# A nanobody against a BrnT family toxin

The target is a bacterial BrnT family toxin.

Target sequence: MEIEWDEIKRFANLRKHGYDLAEAGMVFETPYLIDLDLRRDYGEDRWIVLGYLKGDLIVLVYTDRGEKARIISLRKATLKERRIYEKRITYRL

Starting nanobody, numbered sequentially along the chain: QVQLVESGGGSVQAGGSLRLSCAASGRTSSGYAMAWFRQAPGKERENVAVINIMTGKTYYAESVKGRFTISRDNAKNTVYLQMNSLKPEDTAVYYCAAARFYSGGLPPPSEVDYWGQGTQVTVSS

A model of the two together, with the target as the first chain:
């Protein structure tokens, strides 16, 4: 699946979080945990991914736009989110 | 929270072909790693194919390489298993599976979060 993003949001995400939305695809090349975000009705399916980007555990949010995944945000995982990831992967590392 | 329903099973002569389908309810499966497993009588359930929809990478058990193809139709939220050159040894119940955690390769059954009910495939000689 190809990825896409909004260039204004890409720049804002770099300034705010230090991560480049264009690199989001790398998150899927190492072990990752994914789930559908059901906390709100966004009018479209949103996915939350816990995975690694360049050695950092990150949270990636995207929407499925048919043949493309639209990257919404990319930020460092919190300690609580890291515990969730580690609980699921403990016996694999 | 996701329901998986397999179809397309049946009986076929050796050398024949079948295409299995796995439909998921709603849009809840589109981000998961999707797989096909099979279980022959008296044997353990084994993974035969997996697709990472995001990267497009696929993995196959050695016993089915070159004969089976896993694919997904994004518009229909459906995963397929095309089975060609079928052998009597392919006789089994085939299960569609979905996983929230994926670390590459062929995941074991213990890493599956959602199972379908299964569809019987019988290959006669």
């Amino acid at each position: 699946m190809e990825i896409e993003w909004d260039e204004i949001k890409r720049f804002a995400n770099l300034r705010k979080h230090g991560y480049d939305l264009a690199e989001a695809g790398m998150v899927f090349e190492t072990p990752y945990l994914i789930d559908l975000d059901l906390r709100r009705d966004y009018g479209e399916d949103r996915w939350i991914v816990l995975g690694y980007l360049k050695g950092d555990l990150i949270v990636l949010v995207y929407t499925d736009r048919g043949e493309k995944a639209r990257i919404i945000s990319l930020r460092k995982a919190t300690l609580k989110e890291r515990r969730i990831y580690e609980k699921r992967i403990t016996y694999r590392l | 929270q996701v329901q998986l329903v397999e179809s397309g099973g049946g009986s076929v002569q050796a050398g024949g072909s079948l295409r299995l389908s796995c439909a998921a309810s709603g849009r809840t499966s589109s981000g998961y790693a999707m797989a096909w497993f099979r279980q022959a009588p008296g044997k353990e359930r084994e993974n035969v194919a997996v697709i990472n929809i995001m990267t497009g990478k696929t993995y196959y058990a050695e016993s089915v390489k070159g004969r089976f193809t896993i694919s997904r139709d994004n518009a229909k939220n459906t995963v397929y298993l095309q089975m060609n050159s079928l052998k009597p040894e392919d006789t089994a119940v085939y299960y569609c599976a979905a996983a929230r955690f994926y670390s590459g390769g062929l995941p074991p059954p213990s890493e599956v979060d959602y199972w379908g009910q299964g569809t019987q495939v019988t290959v006669s000689s």

All structures and outcomes described here are computed predictions, and none comes from an experiment.

## The CDR loops and the target's F28–I34 stretch

What happens with Y102→I in the binder's CDR3?

The swap is predicted to be harmless but no improvement, so the starting design remains the best so far. Like tyrosine, isoleucine packs on the target's Y32 and makes a backbone-to-backbone hydrogen bond with it. Binder S30 also gains a hydrogen bond to target W47. An aromatic ring seems dispensable at 102, at least when another hydrophobic side chain takes its place.

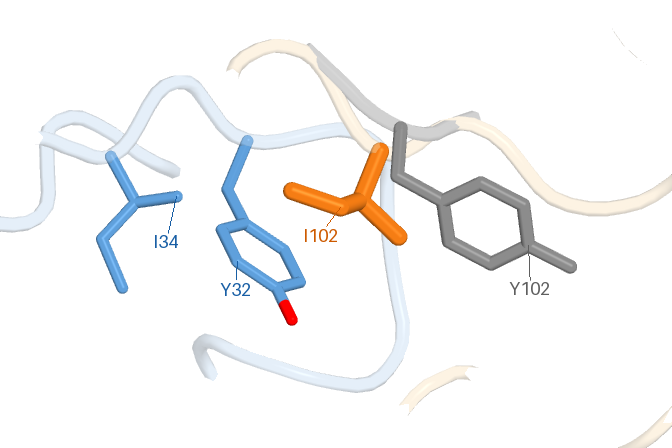
Y102→I beside target Y32 and I34, with the old side chain gray, the new one orange and the target's residues blue. In every panel, a dashed line is a polar contact in that particular model; only those that persist from model to model count as bonds in the text.

How does the binder respond to G31→Y in CDR1?

This swap is predicted to be very harmful and is dropped. Binder G31 only grazes the target's I34, W47 and Y62, and with tyrosine there the model cannot place the nanobody reliably. Light contact need not mean spare room: glycine may fit here because it has no side chain, or because it allows an unusual backbone bend.

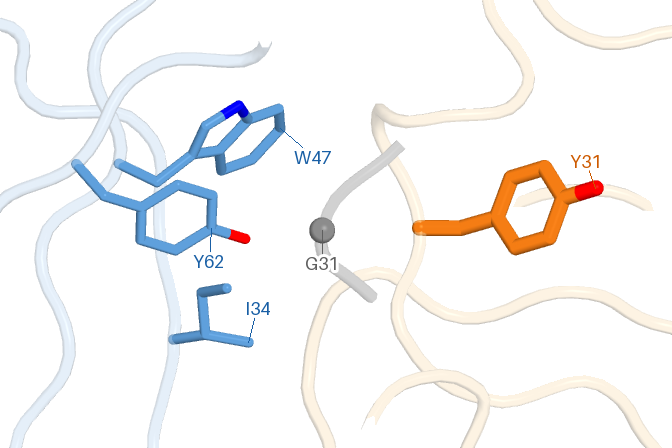
G31→Y with target I34, W47 and Y62.

What does T55→R do in the binder's CDR2?

It is predicted to be harmless, and the best design so far stays the same. Threonine rests against the target's F28, while the longer arginine keeps that contact and also reaches target E29. The position evidently has room for a long side chain, though the extra contact brings no clear gain.

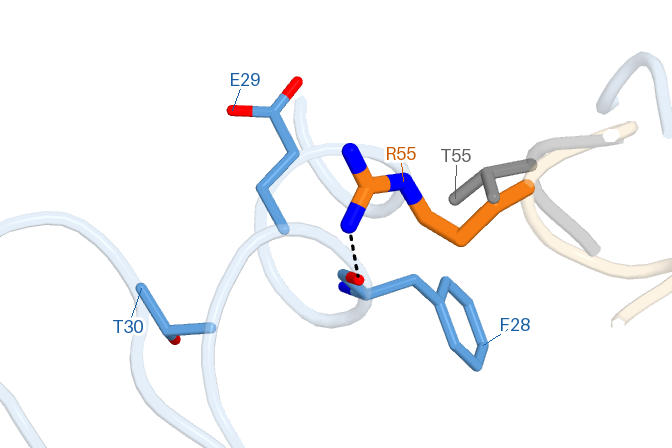
T55→R with target F28, E29 and T30.

Back in CDR3, what follows from Y102→R?

The variant is set aside, as the swap is predicted to be very harmful. Tyrosine lies against the target's Y32 and pairs with its backbone, whereas the arginine variant has no dependable binding pose. Since isoleucine is tolerated, the positive charge is a plausible cause, perhaps because the target's R88 and R92 flank this loop.

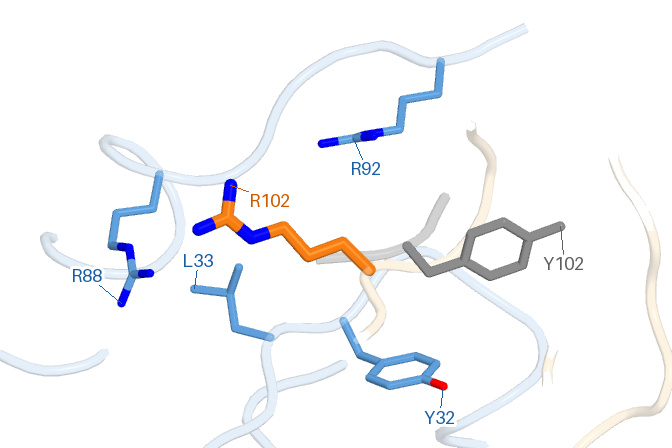
Y102→R with target Y32, L33, R88 and R92.

## CDR1, CDR3 and the target's strands

How does the binder fare with S29→G and Y32→I in CDR1, plus D113→G in CDR3?

Together they are predicted to be harmful, and none is kept. Binder I32 packs on target I34 and W47 but lacks the tyrosine's hydrogen bond to target D35. G29, like the serine before it, touches the target only lightly, and G113 gives up a salt bridge to target R88.

Binder S30 gains contacts with target M1, Y62 and D64, while binder F101 and S103 lose their packing on target P31. The setback cannot be assigned to any single swap.

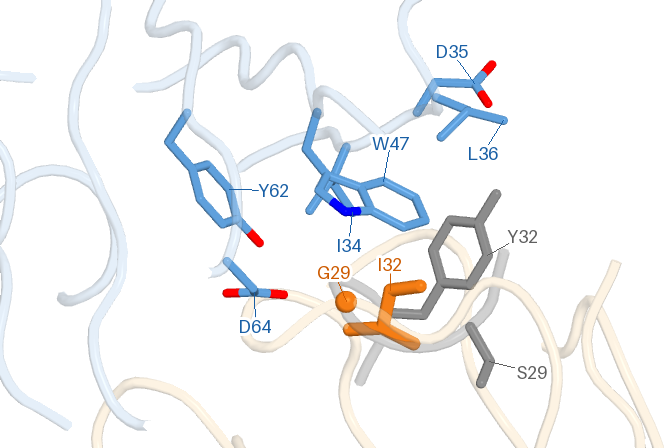
Y32→I and S29→G with target I34, D35, L36, W47, Y62 and D64.

What comes of making G31→L, T55→K and Y102→F together, one in each CDR?

The combination is predicted to be very harmful and is discarded. No reliable pose emerges, so the new side chains have no contacts to interpret. Leucine at binder position 31 is the likeliest suspect, because tyrosine there is damaging by itself, while position 55 accepts arginine and 102 accepts isoleucine. This variant does not isolate it, however.

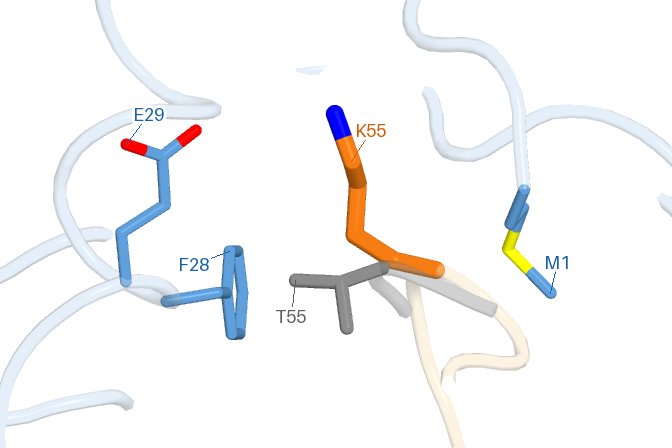
T55→K with target M1, F28 and E29, with the variant laid onto the earlier design's pose.

What is the effect of R27→K and S30→T in CDR1 with R100→Y in CDR3?

These swaps are predicted to be very harmful as a set, and the starting design stands. Beforehand, binder R27 brushes target D45 and S30 hydrogen-bonds to target D64. Binder R100 pairs with the backbone of target I34 and forms a salt bridge with D35. Afterwards, the complex has no well-defined arrangement. Tyrosine cannot make that salt bridge, which may matter, although the two milder swaps could also contribute.

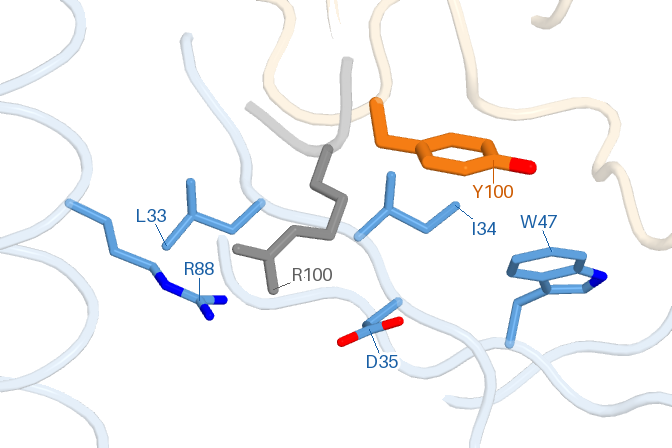
R100→Y with target L33, I34, D35, W47 and R88.

Where do R27→Y and G31→K in CDR1, with N52→Q in CDR2, leave the design?

They are predicted to be very harmful and are not carried forward. The binder's R27 and G31 make only glancing contacts, and its N52 hydrogen-bonds to target Y32. With all three replaced, the model finds no convincing pose. The result fits a need for glycine at 31, but the longer amide at 52 or the ring at 27 may share the blame.

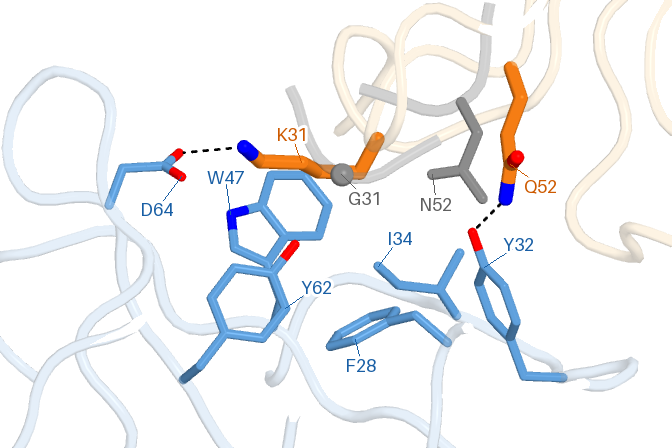
G31→K and N52→Q with target F28, Y32, I34, W47, Y62 and D64.

What does R100→D do on its own in CDR3?

Reversing this charge is predicted to be very harmful, so arginine stays. Binder R100 sits between a salt bridge to target D35 and a close approach to the like-charged target R88. The aspartate variant cannot be placed with confidence. Aspartate could in principle suit R88, but it would repel D35, which suggests that D35 is the more important partner.

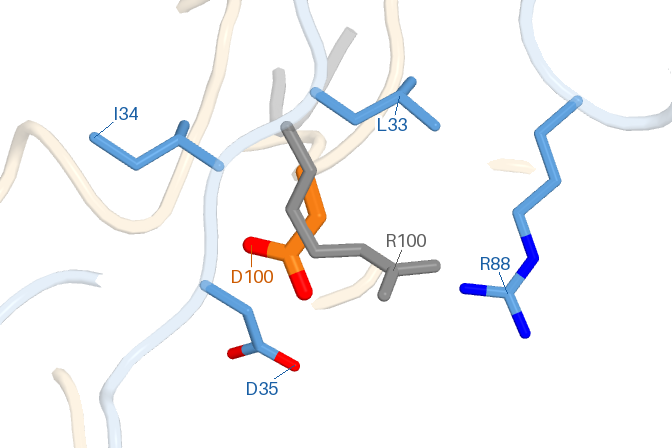
R100→D with target L33, I34, D35 and R88.

How do S30→A, I53→V and Y102→K, spread over the three CDRs, work out?

The trio is predicted to be very harmful and is left behind. Alanine removes the hydroxyl that bonds to target D64, valine shortens a residue that just reaches target M1, and lysine replaces the ring resting on target Y32. No trustworthy pose remains. The lysine echoes the arginine tried at 102, so positive charge is again a reasonable, unproven explanation.

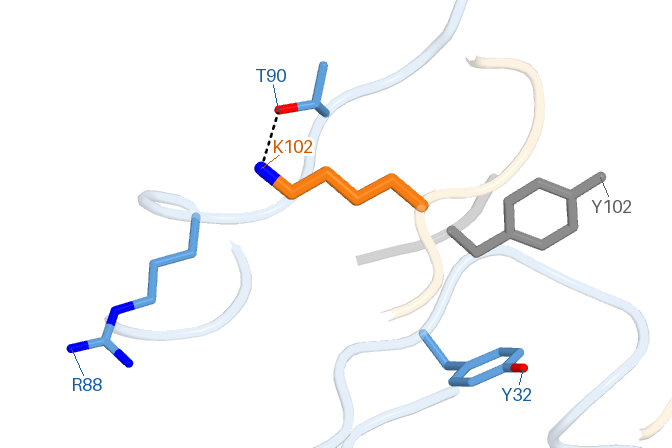
Y102→K with target Y32, R88 and T90.

What happens when the binder's CDR1 takes R27→Q, S29→V and Y32→W?

This variant's swaps are predicted to be harmful, and the best design so far is unchanged. Binder W32 still packs on target W47 but loses the hydrogen bond to D35. V29 loses serine's faint contact with W47, and Q27 skims target L36 instead of D45. Binder M54 gains packing on target A69. Tryptophan may be too bulky, or valine poorly suited to 29, but the two effects cannot be separated.

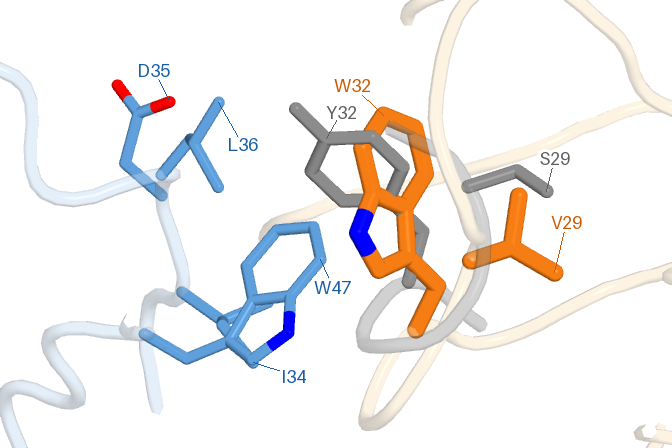
Y32→W and S29→V with target I34, D35, L36 and W47.

## Around the target's P31, W47 and R92

How does N52→Y in the binder's CDR2 turn out?

The swap is predicted to be harmful, and asparagine is retained. Its small amide hydrogen-bonds to the target's Y32, whereas tyrosine finds no lasting contact with the target. Binder S103 also stops packing on target P31. A short polar side chain appears to suit this spot better than a large ring.

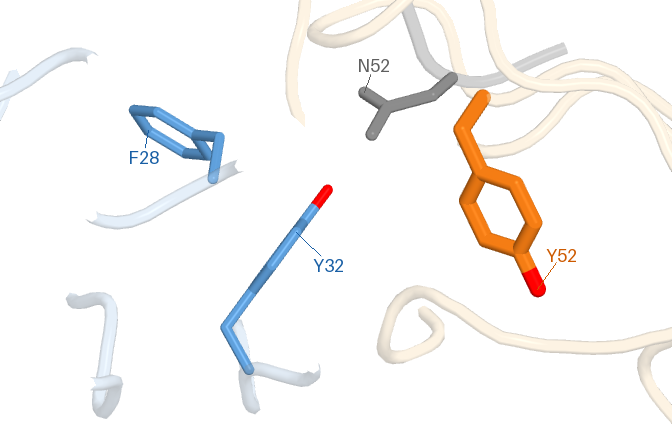
N52→Y with target F28 and Y32.

What about S103→V in CDR3?

It is predicted to be harmful and is not adopted. Serine packs on target P31 and hydrogen-bonds to target R92. Valine packs on both but cannot make that hydrogen bond, and binder F101 loses its contact with P31. The missing bond may count, or the branched side chain may nudge the loop out of position.

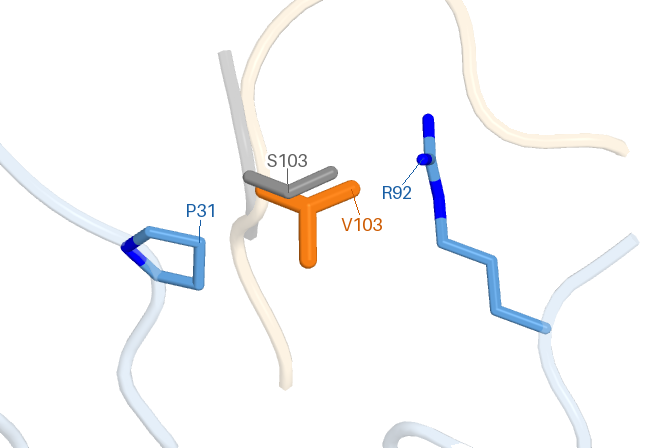
S103→V with target P31 and R92.

What does the binder's Y32→F do in CDR1?

This swap is predicted to be very helpful, and the variant becomes the best design so far. Removing the hydroxyl ends the hydrogen bond to target D35, but the ring now packs on target I34 as well as W47. Nearby, binder S29 settles against W47 and hydrogen-bonds to target Y62 and D64.

In CDR3, binder R100 no longer sits close to target R88, D113 loses its salt bridge to R88, and S103 eases away from target P31. A plain phenyl ring probably lets CDR1 seat more snugly on this hydrophobic patch. Isoleucine and tryptophan also lack the hydroxyl yet bring no gain in their variants, so shape may matter too, though both come with other swaps.

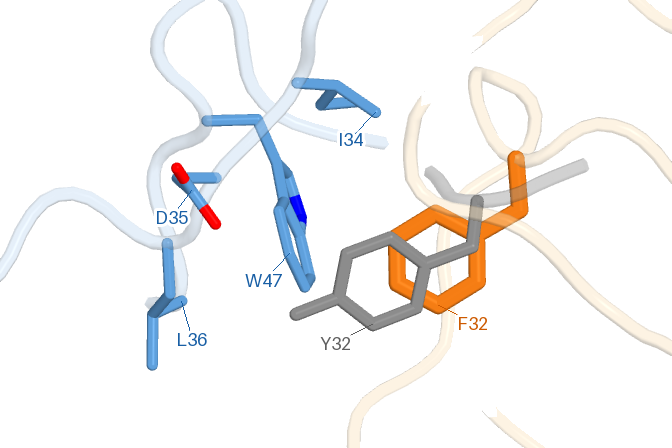
Binder Y32→F with target I34, D35, L36 and W47.

With F32 in place, what comes of I53→R in CDR2 plus S103→P and P108→L in CDR3?

The three are predicted to be helpful together, and all are carried forward in a new best design so far. Binder P103 and L108 both pack on target R92, where previously S103 only brushed P31 and P108 had no regular contact. R53, like isoleucine, hardly reaches target M1.

Binder L106 gains a backbone hydrogen bond to R92, Y102 packs on target T30, and framework A75 meets target E67, while binder S30 loses its bond to D64. Closer packing around R92 is a plausible source of the gain. Yet valine at 103 also touches R92 and is unfavorable, so that contact alone is not enough, and no single swap can claim the credit.

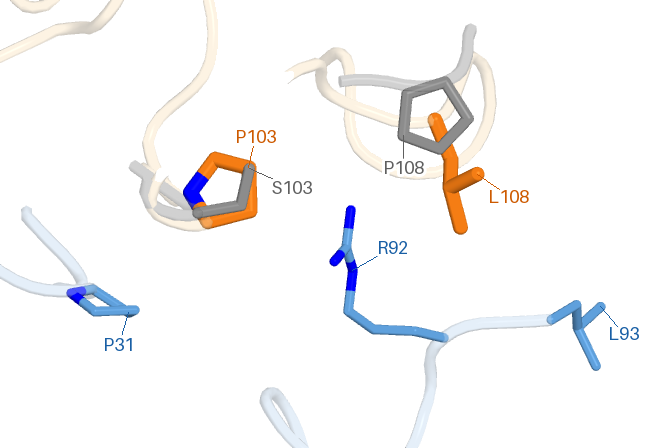
S103→P and P108→L with target P31, R92 and L93.

## Along the target's F28–D35 edge

What changes with the binder swaps A33→P, K57→S and G104→A?

They are predicted to be harmless but of no clear benefit, so they are not kept. In CDR3, the added methyl group at 104 turns a glancing contact into packing on target T30 and P31. Proline at binder position 33 lightly touches target Y32, and position 57 stays clear of the target with either residue. These positions seem tolerant, although opposing effects could cancel.

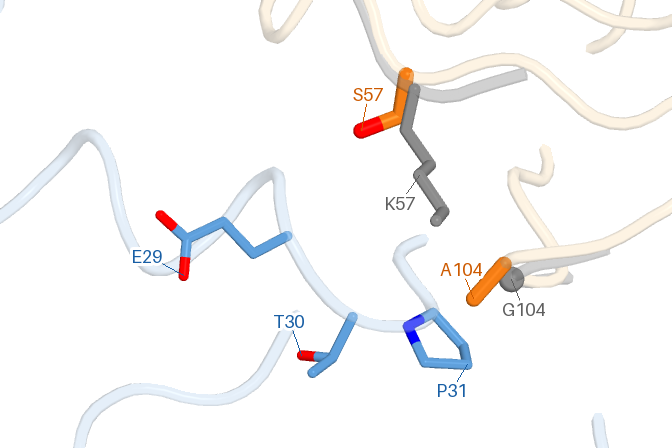
G104→A and K57→S with target E29, T30 and P31.

How does the binder take Y102→D in CDR3?

The swap is predicted to be harmful, and tyrosine remains. Aspartate preserves the backbone pairing and packing with target Y32 but loses the contact with target T30. Binder A75 also leaves target E67. A short, charged side chain probably covers this surface less well than tyrosine or isoleucine. Unlike the earlier arginine variant, this one still has a defined pose.

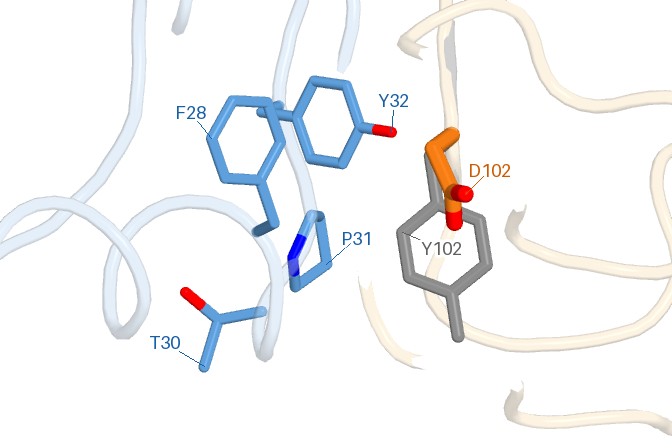
Y102→D with target F28, T30, P31 and Y32.

What results from T55→R in CDR2 with R100→H and Y102→N in CDR3?

The set is predicted to be harmful, leaving the best design so far in place. Binder R55 adds a salt bridge to target E29. H100 keeps the backbone pairing with target I34 and adds a hydrogen bond to that backbone, but loses its packing there and trades the D35 salt bridge for a hydrogen bond. N102 gains a hydrogen bond to target Y32 and loses T30.

In CDR1, binder S30 gains hydrogen bonds to target Y62 and D64 as S29 loses its bond to D64. Because T55→R alone is neutral on the starting design, the CDR3 swaps are the likelier cause. The new polar contacts apparently do not repay the lost packing and charge pairing.

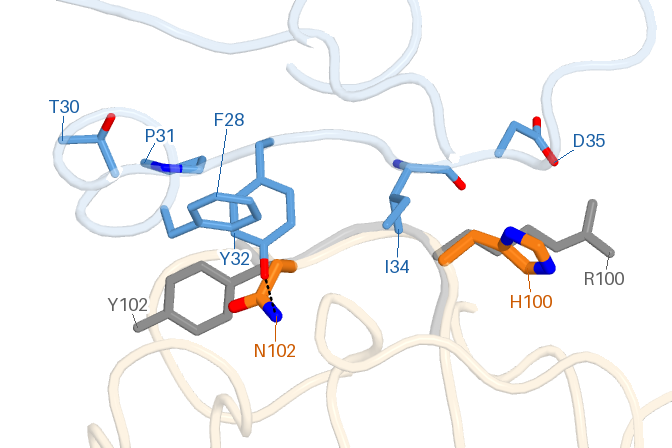
R100→H and Y102→N with target F28, T30, P31, Y32, I34 and D35.

## The interface as a whole

The best design overall carries Y32→F, I53→R, S103→P and P108→L. It is predicted to be a large improvement on the start, and its interface is modelled with confidence.

Final sequence: QVQLVESGGGSVQAGGSLRLSCAASGRTSSGFAMAWFRQAPGKERENVAVINRMTGKTYYAESVKGRFTISRDNAKNTVYLQMNSLKPEDTAVYYCAAARFYPGGLPLPSEVDYWGQGTQVTVSS

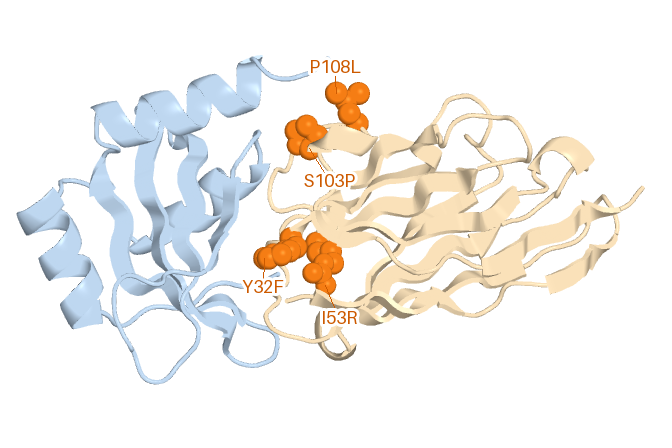
The whole final complex, with the target pale blue, the binder pale orange and the side chains that differ from the start as orange spheres.

The predictions favor a CDR3 that pairs its backbone with the target's Y32 and I34. Binder position 100 does best as arginine, bridging to target D35, and 102 as tyrosine or another hydrophobic residue such as isoleucine. Binder F101, never varied, packs on target L33, R88, I89 and R92. Binder P103, L106, L108 and E111 surround R92, with E111 supplying a salt bridge.

In CDR1, the predictions favor phenylalanine at 32 against target I34 and W47, and glycine at 31. Binder S29 hydrogen-bonds to target Y62 and D64, and R27 forms a salt bridge with target D45. In CDR2, the small N52 bonds to the backbone of target F28, M54 grips target M1 and F28, and position 55 tolerates threonine or arginine.

The predictions argue against bulk at binder positions 31 and 52, an acid at 100, valine at 103, and charge at 102, especially positive charge. Across this surface, they appear to reward close fit more than additional hydrogen bonds.